The target is imidazole glycerol phosphate synthase subunit HisH from the Terrabacteria group, possibly a single domain of it.

Target sequence: MCLAVPAKVVEIKDQLAAVELNGVRRAASLMLLPEAKLGDYVLVHAGFAMQIVEAEEAERIEALRAEMRGAPRTVEHIL

Starting nanobody, numbered sequentially like the target: QVQLVESGGGLVQAGGSLRLSCAASERGWKIESMGWFRQAPGKEREFVAAIDLDDGSTDYADSVKGRFTISRDNNKNTISLQMNSLKPEDTAVYYCAAIAVATDSPEFIPSMHWGQGTQVTVSS

All structures and effects described here are computed, and none is measured in the laboratory.

In this model, I99→F/M112→A in CDR3 appears to leave the binder worse at binding the target. Neither the starting design nor the mutant adopts a reliable pose, so contacts cannot explain the decline. Both mutations are discarded.

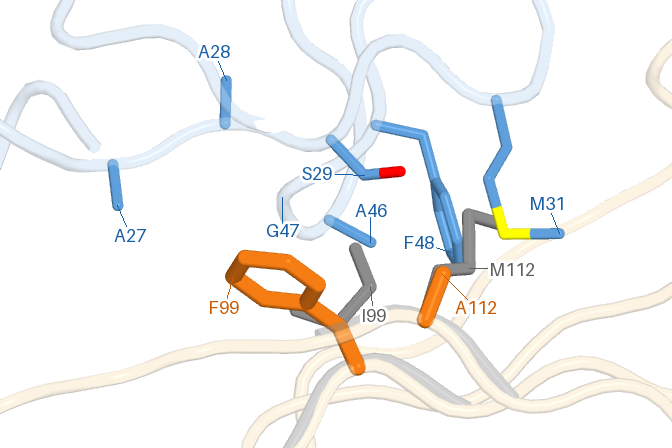
I99→F/M112→A near target S29, M31 and F48, with the old binder laid onto the new pose, old side chains gray, new ones orange and target residues blue. The close-ups each come from a single predicted structure, whose polar contacts are dashed; the description keeps to bonds found in a majority of the models.

For the E32→Q mutant in CDR1, predicted binding improves greatly. A defined pose emerges, in which Q32 rests against target R26 and A27 and hydrogen-bonds to the A27 backbone. An amide can donate a hydrogen bond where a carboxylate cannot, which may explain the gain. This becomes the best design so far.

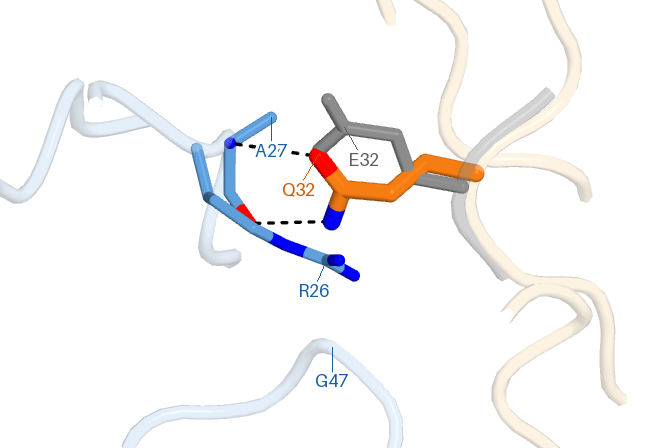
E32→Q with target R26, A27 and G47.

Adding S33→Q sharply lowers predicted affinity. Binder S33 only grazes target A46 and G47, yet with glutamine in its place the pose is no longer reliable. There may be too little room for a longer side chain, and serine stays.

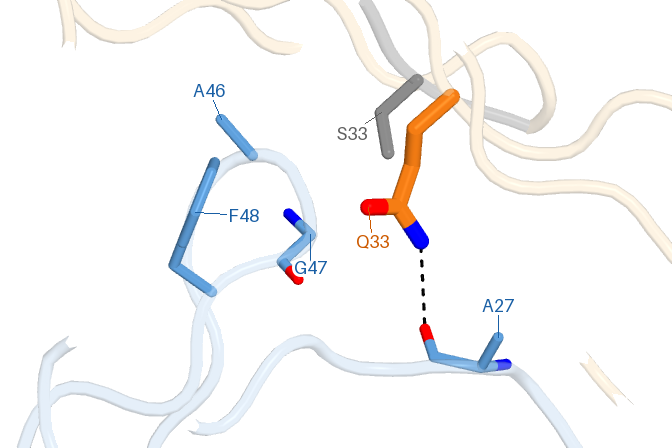
S33→Q with target A46, G47 and F48.

D55→N/P110→M appears to make the modelled binder better at binding. Position 55 in CDR2 has no stable target contact in either form. In CDR3, P110 meets only target L16, whereas the longer, flexible M110 covers L16, A17, A18 and A27. Binder I99 also gains contact with target S29, while binder T58 and D59 lose hydrogen bonds to target H45. The wider nonpolar contact is a plausible cause, although neither mutation is tested alone. Both are carried forward.

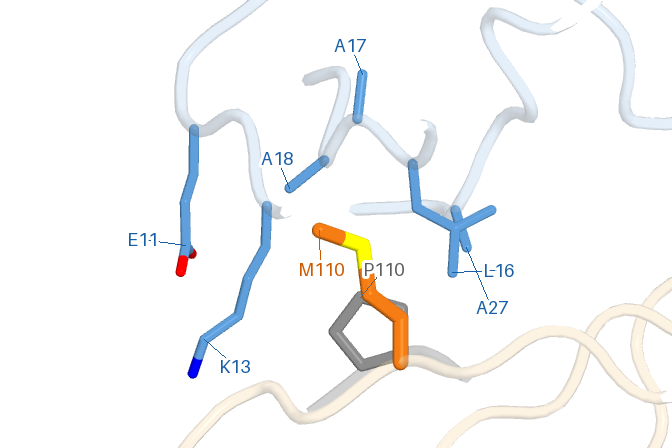
P110→M with target L16, A17, A18 and A27.

With I51→V in CDR2, binding probably persists unchanged. Both side chains merely brush target A46, so removing one carbon seems to cost little. The best design so far keeps I51.

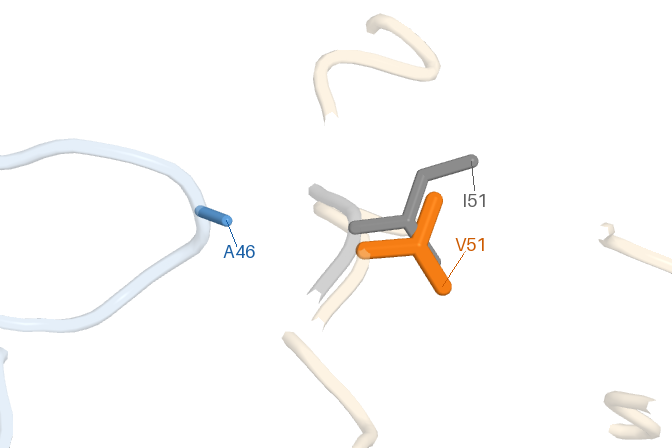
I51→V with target A46.

I51→R likewise keeps predicted affinity about the same. Arginine makes the same marginal contact with target A46, and new packing of binder I99 on target L16 and binder M112 on target S29 brings no net benefit. The mutation is not retained.

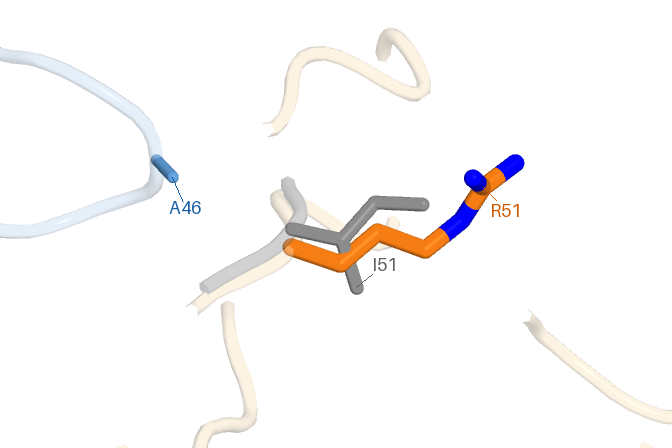
I51→R with target A46.

In the model, S57→V/F108→D leaves the binder worse at binding. Binder position 57 goes from grazing target A46 to packing against H45. However, the ring of F108 in CDR3 lies across target A18, R25, R26 and A27, and aspartate gives this up while placing a negative charge near target E11. Binder E107 gains contact with target R25, and binder F47 loses target F48. Lost packing and charge repulsion may both contribute, and the pair is dropped.

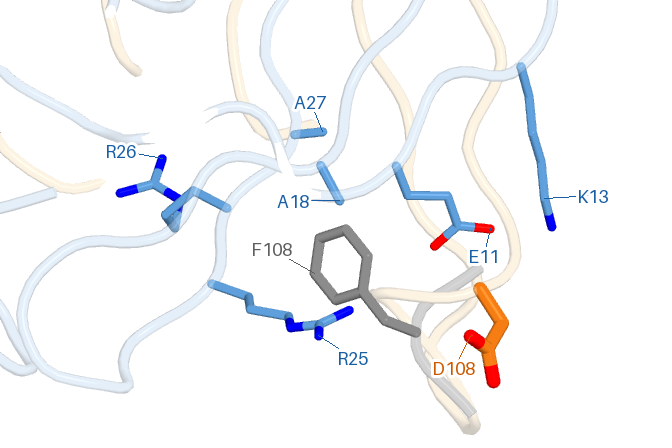
F108→D with target E11, A18, R25, R26 and A27.

For F108→T alone, binding probably deteriorates. Threonine makes no lasting target contact, and binder F47 again loses target F48. A hydrogen bond from binder D59 to target H45 and packing of binder M112 on target S29 do not compensate. Since even a neutral replacement is unfavorable, the large ring itself seems to matter, and F108 stays.

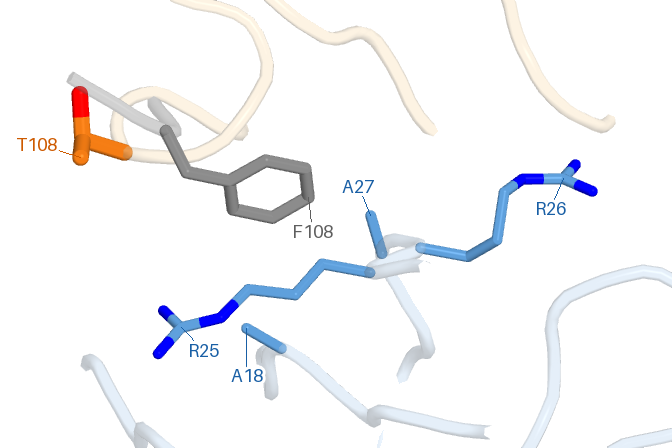
F108→T with target A18, R25, R26 and A27.

N55→I has no clear effect on predicted affinity. Neither residue engages the target consistently, so the nonpolar side chain apparently finds nothing to settle against. N55 is kept.

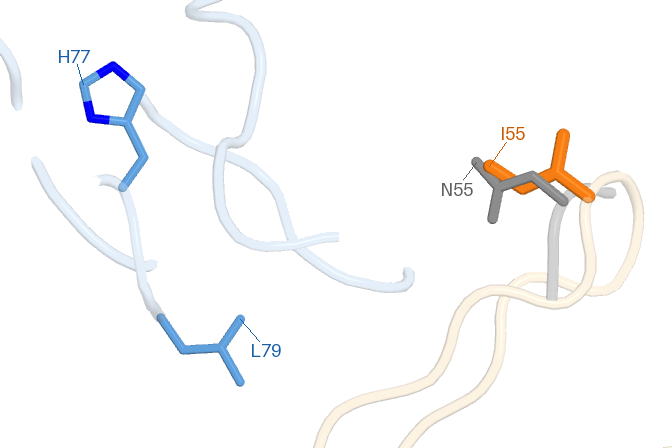
N55→I with target H77 and L79.

I99→M appears to leave the modelled binder far worse at binding. Binder I99 packs against target S29, G47 and F48. Methionine keeps S29 and G47 and reaches L16, A27 and A28, but loses F48. Binder D59 and M112 also lose target M50 and M31, respectively, while the backbone of binder T58 regains its hydrogen bond to target H45. The compact, branched isoleucine seems to fit better despite its shorter reach, and it remains.

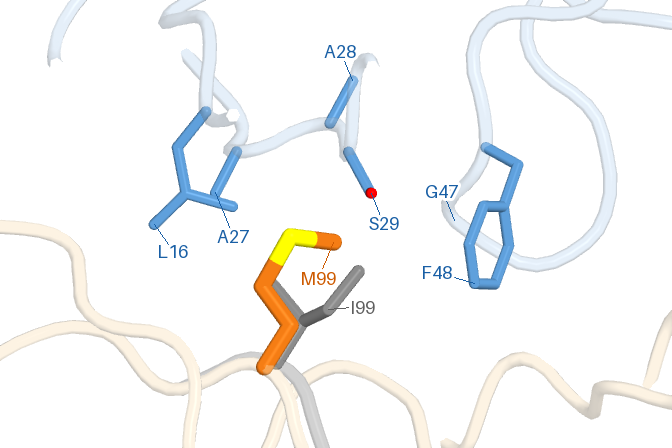
I99→M with target L16, A27, A28, S29, G47 and F48.

For N55→V, binding probably stays as it is. Valine, like asparagine and isoleucine, forms no persistent contact, which suggests that this position lies outside the working interface. The best design so far is unchanged.

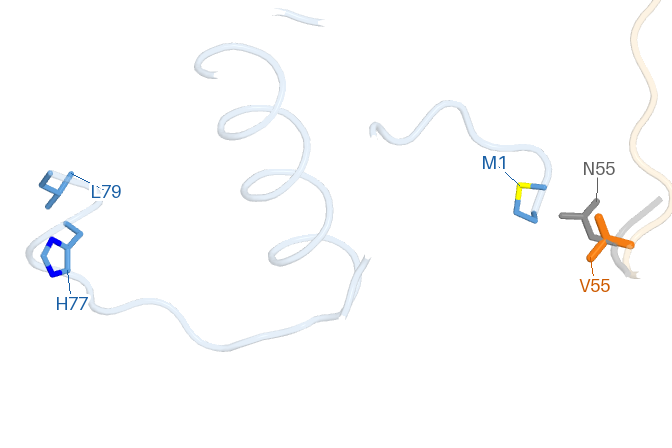
N55→V with target M1, H77 and L79.

D59→T in CDR2 raises predicted affinity. Aspartate packs against target H45 and M50, and threonine against H45 only, so the contacts do not explain the gain. A neutral residue may be easier to bury at this site. The mutant becomes the best design so far.

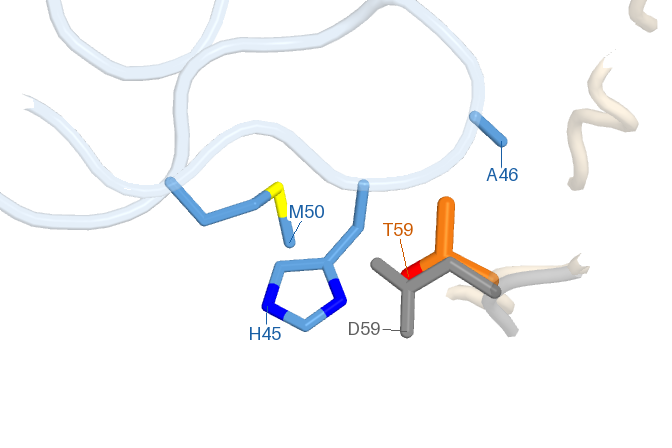
D59→T with target H45, A46 and M50.

In this model, S57→T leaves the binder no better or worse at binding. Both residues make only glancing contact with target A46, and the extra methyl group adds no new partner. S57 stays.

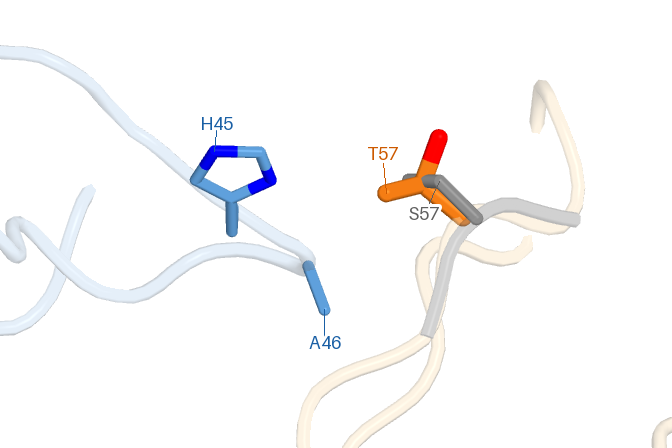
S57→T with target H45 and A46.

With S33→K, binding probably deteriorates severely. In the best design so far, S33 hydrogen-bonds to the backbone of target A46. Lysine loses that bond and lies against target A46, G47 and F48, while binder I99 loses its contact with F48. Together with the glutamine result, this suggests that a long side chain crowds the site. Lysine is not adopted.

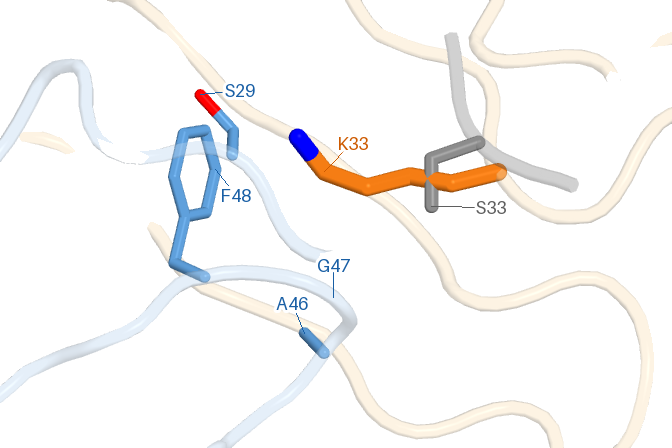
S33→K with target S29, A46, G47 and F48.

I51→P/I99→L greatly lowers predicted affinity. Position 51 still only skims target A46. I99, which now packs against target A27, S29, G47 and F48, gives way to a leucine that contacts L16, A27 and A28. Also lost are the hydrogen bond from binder S33 to target A46, the salt bridge from binder D52 to target R26, and the packing of binder M112 on target M31. Leucine's shift away from F48 resembles methionine's, but proline could also distort CDR2, so the causes cannot be separated. Neither mutation is kept.

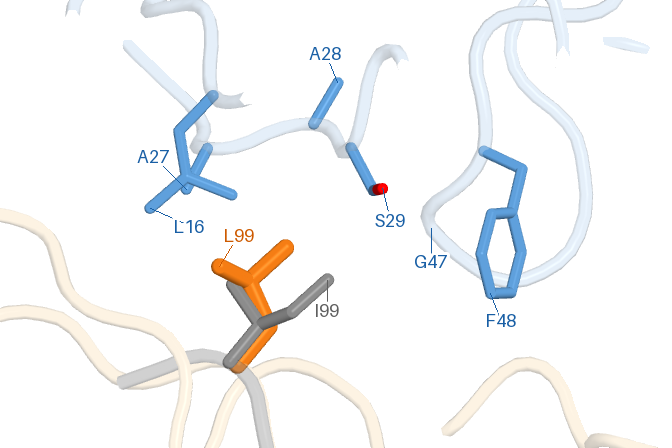
I99→L with target L16, A27, A28, S29, G47 and F48.

Q32→D/F108→E appears to leave the modelled binder much worse at binding. D32 keeps contact with target R26 and adds a salt bridge and a backbone hydrogen bond to it, but loses glutamine's packing and hydrogen bond at target A27. Of the patch covered by F108, E108 retains only target R25. Either mutation could contribute, since earlier designs with an acid at 32 or without the ring at 108 also fare worse. Both are discarded.

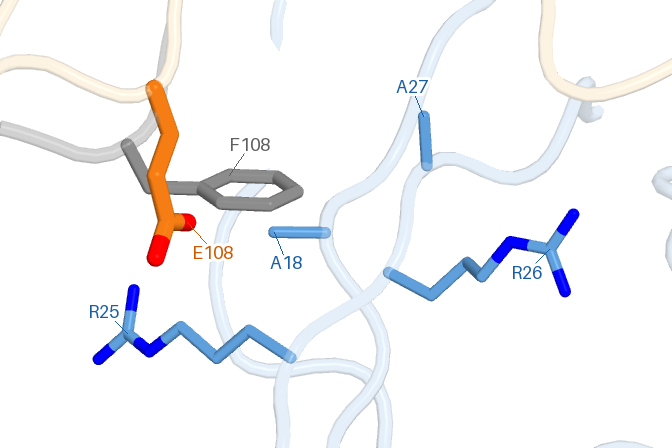
F108→E with target A18, R25, R26 and A27.

The best design overall carries E32→Q/D55→N/D59→T/P110→M. It has a confidently modelled interface and is predicted to bind far better than the starting nanobody.

Final sequence: QVQLVESGGGLVQAGGSLRLSCAASERGWKIQSMGWFRQAPGKEREFVAAIDLDNGSTTYADSVKGRFTISRDNNKNTISLQMNSLKPEDTAVYYCAAIAVATDSPEFIMSMHWGQGTQVTVSS

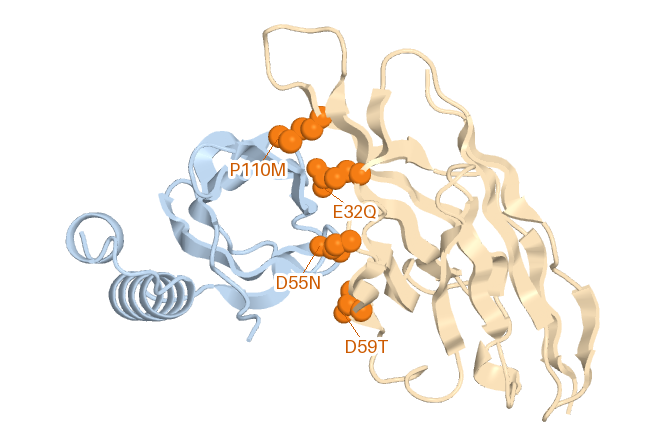
The final complex, with the target pale blue, the binder pale orange and side chains that differ from the start as orange spheres.

The predictions favor a binder that covers the target's nonpolar surface with well-fitted side chains. In CDR3, this means isoleucine at 99 against target A27, S29, G47 and F48, and an aromatic ring at 108 across target A18 and R25 to A27. Methionine at 110 covers target L16 to A18 and A27, although its benefit is seen only alongside D55→N. Binder F37, F47, A50 and M112 also surround target F48, and binder F37, M112 and W114 meet target M31.

The favored polar residues are neutral glutamine at binder position 32 and small serine at 33, which hydrogen-bond to the backbones of target A27 and A46, respectively. Threonine is preferred to aspartate at 59, beside target H45. Binder D52 and D54 form salt bridges with target R26, though neither is varied. Positions 51, 55 and 57 tolerate the single substitutions tried without gaining from them.

The predictions disfavor long side chains at binder position 33, acids at 32, small or acidic residues at 108, and replacements for I99, even similarly nonpolar ones. Lost packing on target F48 recurs among the poorer mutants, and new contacts elsewhere do not appear to make up for it.